Side-chain swaps in a nanobody against a bacterial YcfA family protein

The target was a YcfA family protein from bacteria: MLLSCLFRKNSFKGINIWETLQNLSIDPMKVKEIISIIEDDGWYLVRIRGSHRQYKHLTKVGLVTIPGKLSDDLAPGTLNNILKQSGLK

The starting nanobody, numbered sequentially like the target, was: QVQLVESGGGLVQPGGSLRLSCVASGFTSSGYVYNWFRQAPGKEREFVAGVSEITGRTYYADSVKGRFTVSRDDAKNTVYLQMNSLKPEDTGVYYCKRFEEEEDYELWGQGTQVTVSS

Modelled complex:
């Protein structure tokens, strides 16, 4: 069984993202906060349709879609999807 | 009626400078995000630079970083693009795009022509 090998030496994962994931159980992240994170990574707003904001990056492929109003709490599953789409996870 | 008017383009030699303006009128609030785009003949419209009230930051395409600066004057409902060290590849029609906090009017002006040629 190889599961014990999977818990080795990944001490250098993105520190801010790791702290964000750990803080979800204490204080949920706002939509506005994840927007700030991806904008700092170089994503720019290209469209708003309904309550969905779409972002592109100059060098990363694809779109990031962030649902909700700026003051809404962001569900952990939605946050995880945004981090995967933006390549921050 | 809402309107975006870009101005300040012109013909300039390589290494020169221009300052573009984007004046917003008919809106009831300040813009939340402003992005500059440009379109060269035969190419798709591309992102150049922007400013976001969410972060208070400006950000730039790699091709213009260090040469272009975005700023805004909310009292005049205006955003500026200062373009320095201009190159022939900066030639194109420049457009601004404005987003409200929760709305996208999908509004484009006629743009302003920038031509960099010796």

All structures and effects on binding described here were computed, not measured.

The first step was E100W in the binder's CDR3, where the glutamate only grazed target I48. The predicted consequence was weakened binding, so the starting design remained the reference, the best design so far. Tryptophan made little more of I48, while binder E101, E102 and D104 lost polar bonds to target R53 and I48. The bulky ring probably disturbed the loop.

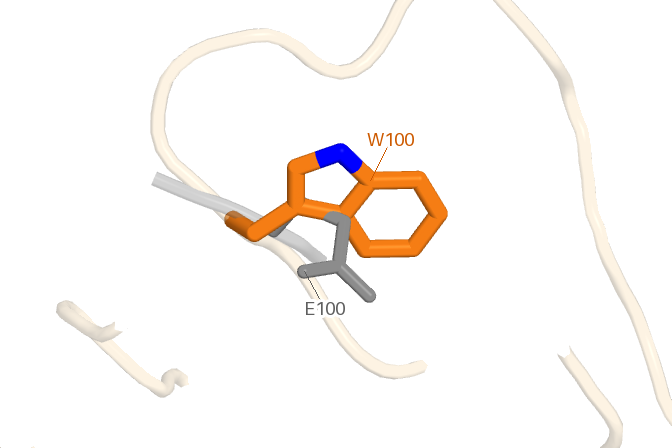
E100W, with no target residue near enough to draw; close-ups show the old side chain in gray, the new one in orange and target residues in blue. Here and below, any dashes link polar atoms that lie close in one sampled model; only those that persist from model to model count as bonds in the text.

F99L replaced a CDR3 phenylalanine that lay against target L45, V46, R47 and I48. With this swap, predicted affinity fell sharply. Leucine kept all those contacts except R47. Some contacts formed elsewhere, but binder Y32 left target L70, and binder E102 lost target R53 and K69, suggesting that the cost extended beyond the swapped residue.

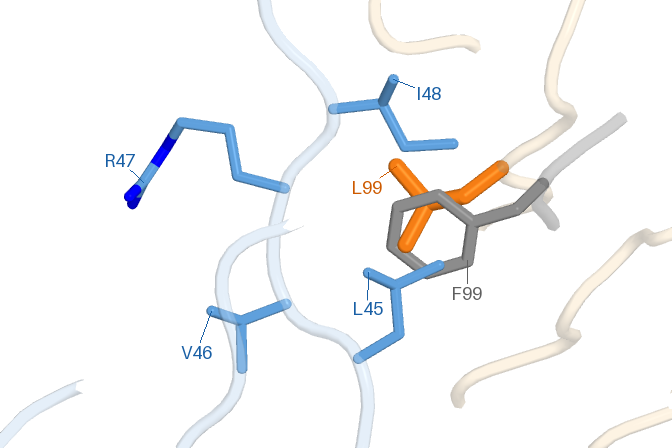
F99L beside target L45, V46, R47 and I48.

In CDR2, S52 donated a hydrogen bond to target E39. S52Y yielded a binder expected to grip far less firmly than the reference. It could not be placed reliably on the target, so there were no new contacts to interpret. A tyrosine ring may simply not fit in the space a serine occupied.

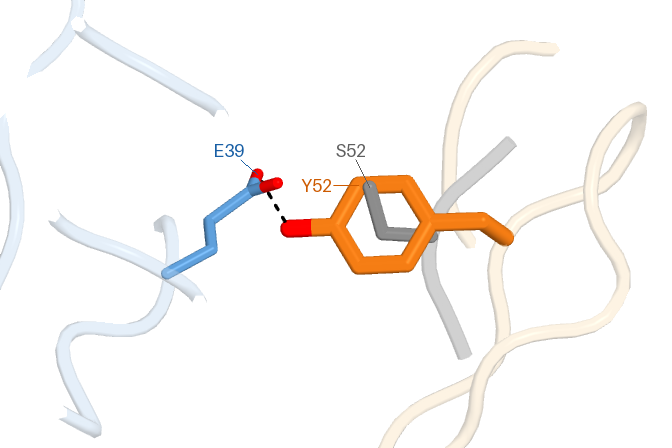
S52Y with target E39.

E101L changed a CDR3 glutamate that rested on target L70 and hydrogen-bonded through its backbone to target R53. The computed result was stronger binding, and this design became the reference. Leucine retained both interactions. Binder Y59 gained target G42 and W43, and binder I54 reached target K32, although binder Y32 and E102 lost contacts. A nonpolar side chain plausibly suited target L70 better than a charged one, which is costly to shield from water.

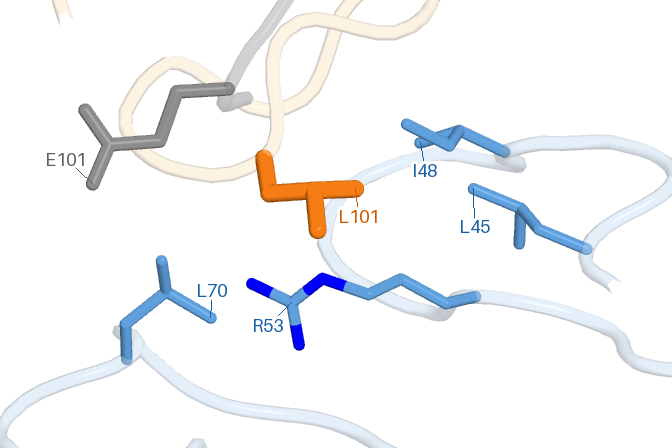
E101L among target L45, I48, R53 and L70.

In the new reference, D104 of CDR3 touched target S51 and formed salt bridges with target R53 and K69. With D104T, modelled affinity stayed about where it was, and the swap was not kept. Threonine held only the S51 contact. The salt bridges apparently added little, as is common when water competes for the charges.

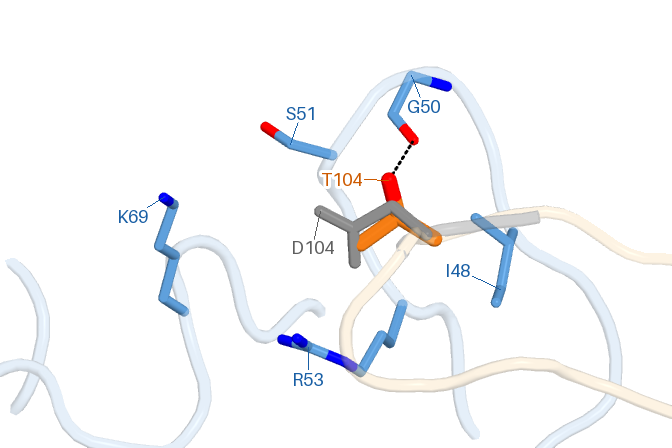
D104T near target I48, G50, S51, R53 and K69.

S52K put a positive charge in place of the CDR2 serine that bonded to target E39. It gave a binder predicted to hold the target much more loosely. Lysine did form a salt bridge with E39, but the binder shifted: its Y32 gained contacts, while its I54 and T55 lost target helix residues K32, I35 and S36. Together with S52Y, this suggested that small size mattered more here than complementary charge.

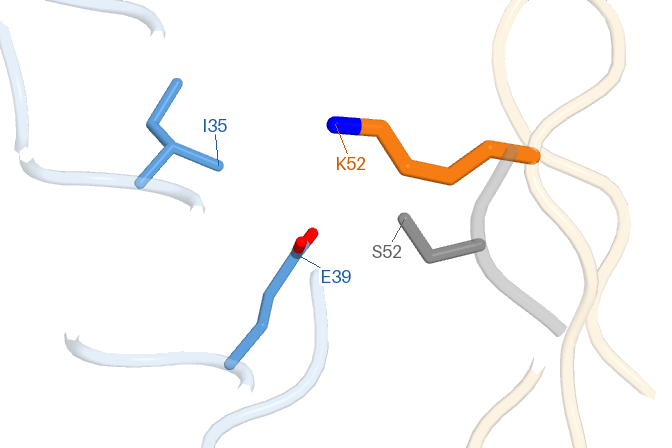
S52K beside target I35 and E39.

L101Y exchanged the CDR3 leucine that contacted target L70 and made a backbone hydrogen bond to target R53. The predicted effect was weaker binding. Tyrosine lay against both residues and hydrogen-bonded to target Y55, but the backbone bond disappeared, as did contacts from binder E102 and D104. The ring probably displaced a stretch of loop that both glutamate and leucine had left bonded to the target.

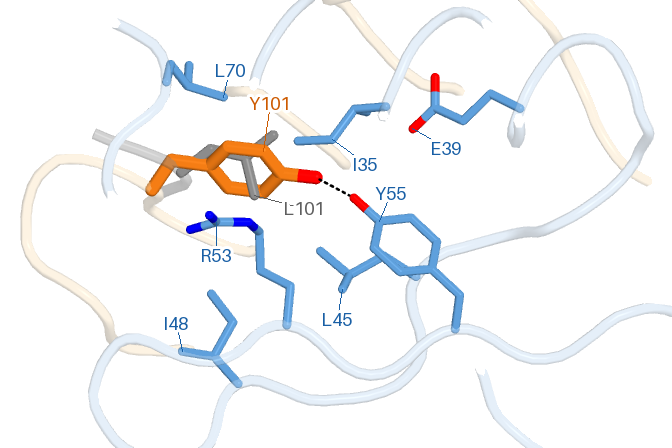
L101Y with surrounding target residues, including R53, Y55 and L70.

R57 in CDR2 leaned on target D40 and formed a salt bridge with it. With R57G, computed affinity dropped. Glycine made no lasting contact, and nearby binder Y59 lost its bonds to the backbone of target E39 and W43, along with its contact with G42. The arginine likely both paired with the acid and steadied this part of CDR2.

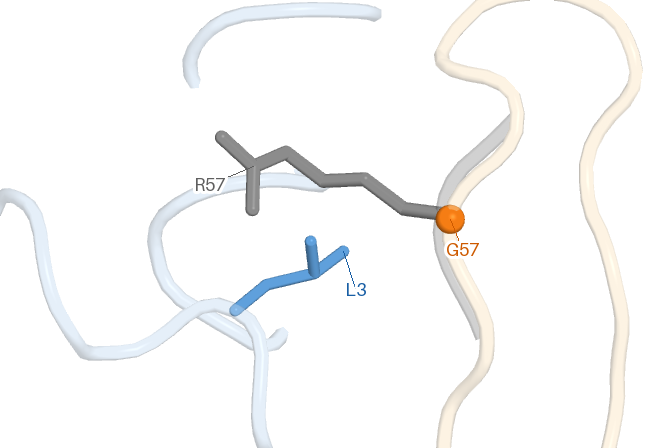
R57G, with the old binder superimposed on the new pose and target L3 drawn.

F99L was then tried on the reference carrying E101L, where the phenylalanine still covered target L45 through I48. It yielded a binder predicted to grip more firmly, and F99L/E101L became the reference. Leucine touched target L45, R47 and I48, while binder L101 gained packing against target L45 and R53 and binder I54 lost target I35. Perhaps the smaller residue let the nearby leucine settle closer. The same swap had been costly with glutamate at 101, so its value depended on the surrounding sequence.

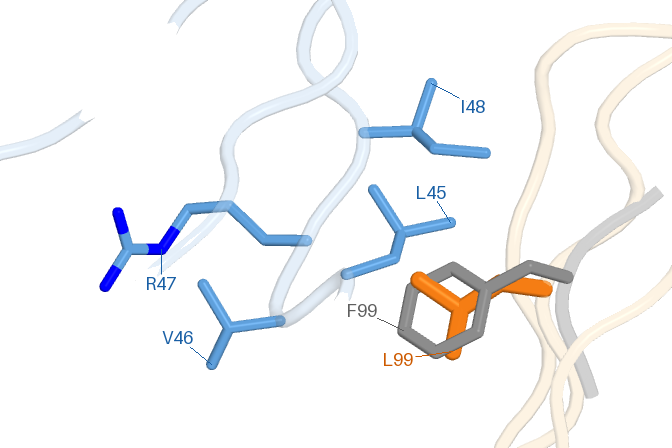
F99L with target L45, V46, R47 and I48.

V33T placed a hydroxyl in CDR1, where valine had been in contact with target L45. The modelled consequence was greatly weakened binding. Threonine found no stable partner, and binder L101 lost its packing on target L45 and R53, despite a few gains elsewhere. Valine and threonine have nearly the same shape, so polarity beside a hydrophobic patch was the likely problem.

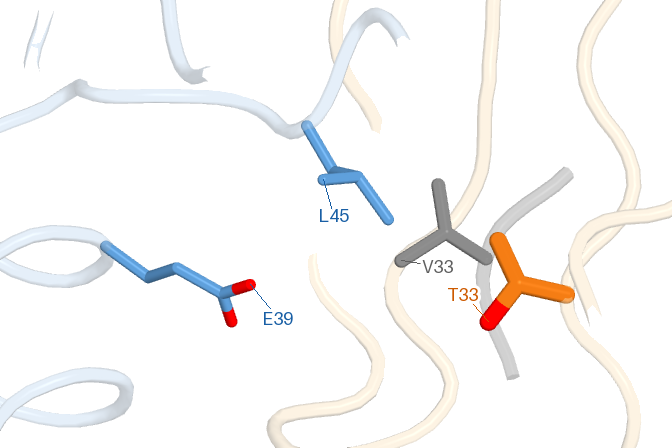
V33T near target E39 and L45.

N35, also in CDR1, hydrogen-bonded to the backbone of target L45. With N35L, predicted affinity fell steeply, and no trustworthy arrangement of the complex emerged. A leucine side chain cannot form hydrogen bonds, so it may have left a polar group on the target strand without a partner.

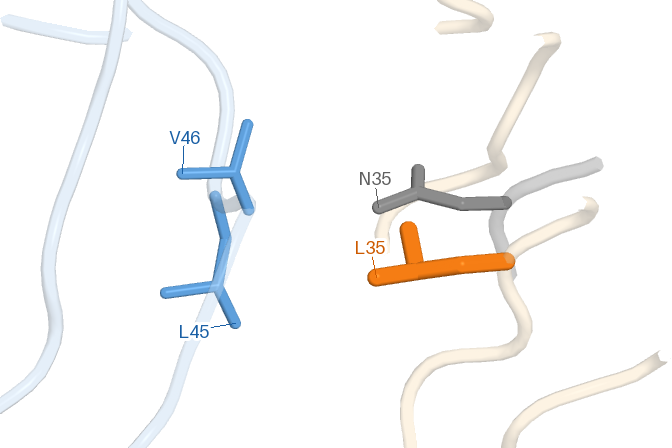
N35L beside target L45 and V46.

Y59 in CDR2 lay across target E39, G42, W43 and Y44, and hydrogen-bonded to the backbone of E39 and W43. Y59L produced a binder expected to hold on far less firmly. Leucine touched target G42, Y44 and L58 but made neither bond, and binder T55 and D104 also lost contacts. Hydrophobic contact alone seemed unable to replace the ring and its hydroxyl.

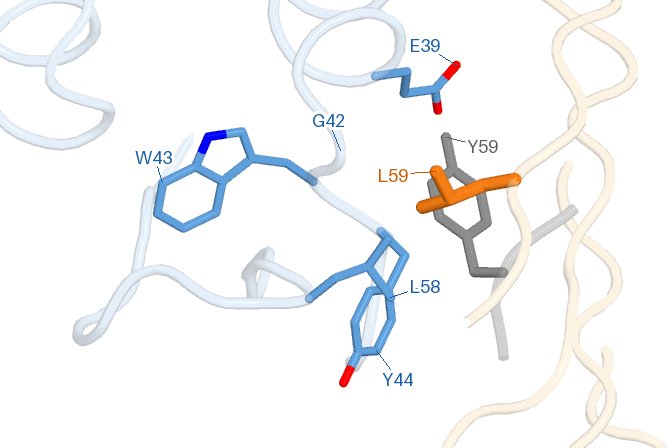
Y59L among target E39, G42, W43, Y44 and L58.

Y59I replaced the same tyrosine, with its broad packing and its bonds to the target backbone. The predicted result was much weaker binding. Isoleucine reached only target E39 and Y44, and binder L99 and L101 lost some of their packing. The two aliphatic swaps pointed to a need for tyrosine, though they did not separate the ring's role from the hydroxyl's.

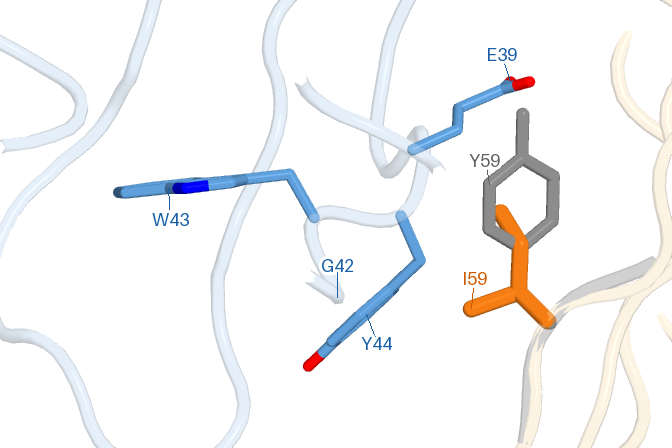
Y59I with target E39, G42, W43 and Y44, the old binder overlaid on the new pose.

T55 in CDR2 touched target S36 and E39 and hydrogen-bonded to the latter. With T55S, computed affinity was essentially unchanged, and the reference kept threonine. Serine preserved the bond to E39 and added one from its backbone, while binder I54 picked up target I35 and S36. The shared hydroxyl appeared to matter more than threonine's methyl group.

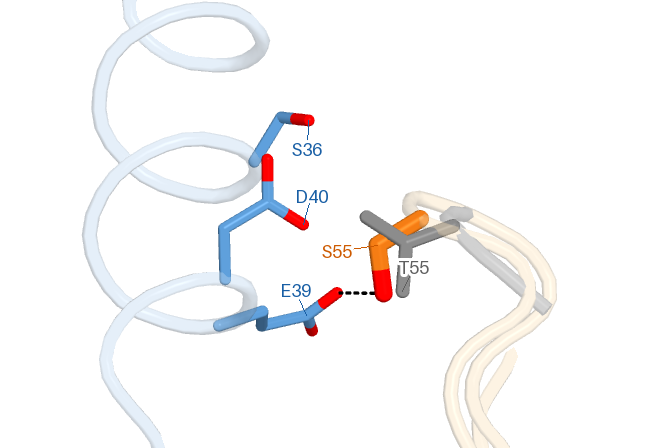
T55S beside target S36, E39 and D40.

L99V shortened the CDR3 leucine that sat against target L45, R47 and I48. It yielded a binder with a far looser predicted grip and no dependable position on the target. Valine branches close to the backbone and may have been too short to reach the strand, but there were no contacts to confirm this.

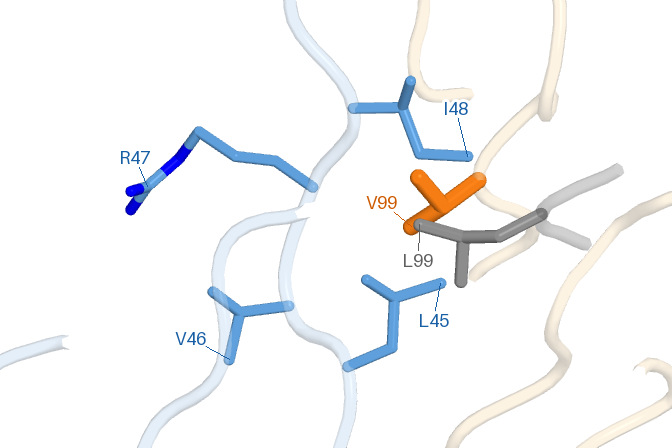
L99V with target L45, V46, R47 and I48.

L99M put an unbranched chain in place of that leucine, facing target L45, R47 and I48. The modelled consequence was roughly preserved binding, and leucine stayed. Methionine kept these contacts and added target V46, consistent with a site that accepted flexible hydrophobic side chains of sufficient reach.

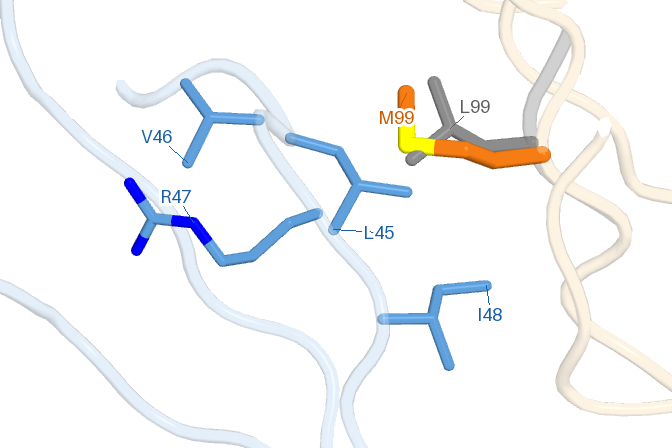
L99M against target L45, V46, R47 and I48.

Binder D104 now touched target S51 and formed a salt bridge with target R53. With D104Y, predicted affinity remained about level, so the reference stood. Tyrosine contacted target I48, S51 and R53, and hydrogen-bonded to R53 and the backbone of target G68 and K69. Neither these additions nor the earlier losses with threonine made much difference, which suggested a tolerant position.

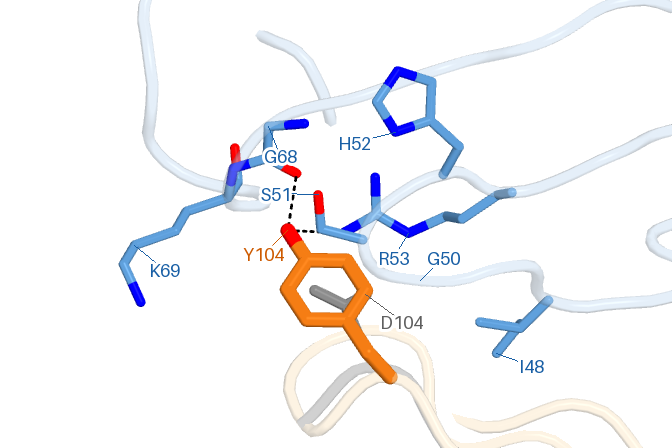
D104Y with nearby target residues, including I48, S51, R53, G68 and K69.

E102D shortened a CDR3 glutamate whose only contact was target L70. The resulting binder was predicted to grip much less firmly. Aspartate formed a salt bridge with target R53, and packed and hydrogen-bonded with target K69 and L70. Meanwhile, binder L101 lost target L45 and binder D104 lost its salt bridge. The new bonds may have drawn the loop into a less favorable position.

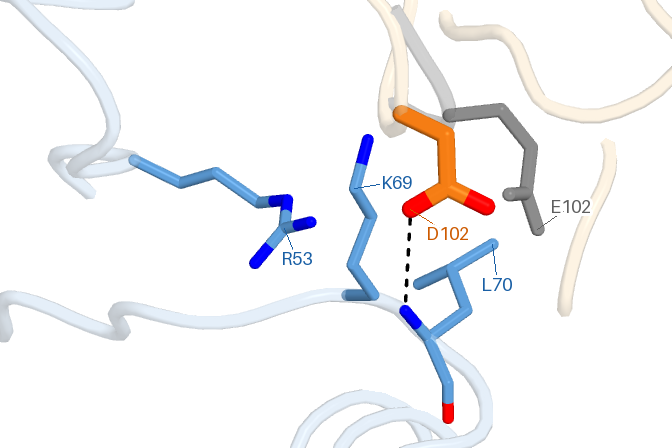
E102D beside target R53, K69 and L70.

E102N replaced the same glutamate on target L70 with a shorter, neutral amide. The computed effect was a large loss of binding strength. Asparagine still touched L70 and nothing else changed, so the contacts did not explain the result. Both swaps at this position shortened the side chain, hinting that length mattered.

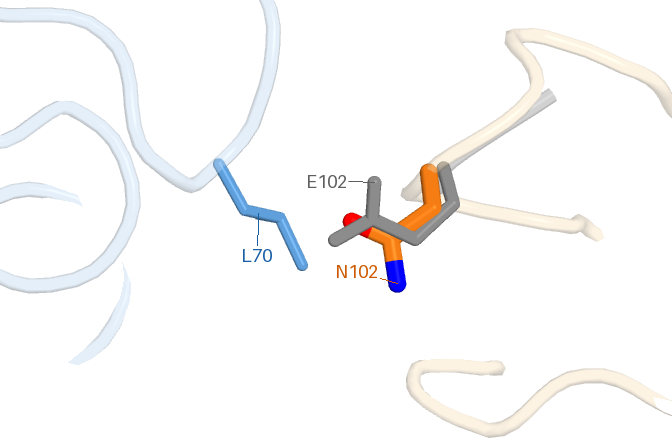
E102N with target L70.

The best design overall carried F99L/E101L. It had a confidently modelled interface and was predicted to bind far more strongly than the starting nanobody. Its sequence was: QVQLVESGGGLVQPGGSLRLSCVASGFTSSGYVYNWFRQAPGKEREFVAGVSEITGRTYYADSVKGRFTVSRDDAKNTVYLQMNSLKPEDTGVYYCKRLELEEDYELWGQGTQVTVSS

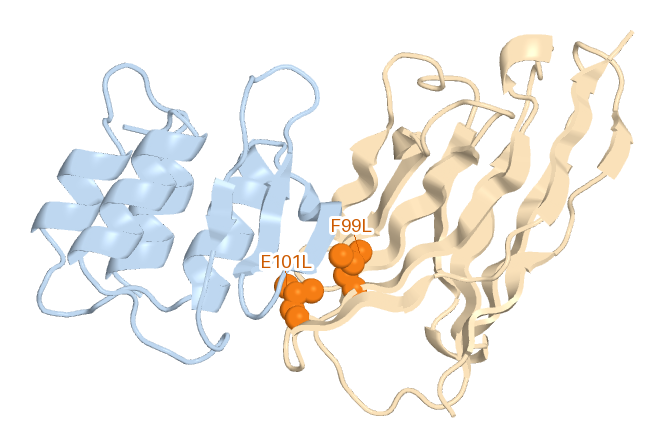
The whole final complex, with the target in pale blue, the binder in pale orange and side chains that differ from the start as orange spheres.

The predictions favored a binder that covered target L45, I48 and L70 with nonpolar side chains of moderate size: valine at binder position 33, leucine at 101, and leucine or methionine at 99. Leucine at 99 helped only once leucine was present at 101. Beside this patch, the predictions favored binder N35, which hydrogen-bonded to the backbone of the target strand.

Along the target helix, the preferred binder offered a small serine at 52 and a serine or threonine at 55 to target E39, an arginine at 57 to target D40, and a tyrosine at 59 to the backbone of target E39 and W43. In CDR3, glutamate fared best at 100 and 102, whereas 104 accepted quite different side chains. The binder changes to avoid were large residues at 52, aromatic rings at 100 or 101, a hydroxyl at 33, valine at 99, shorter side chains at 102, and removal of the polar groups at 35, 57 or 59.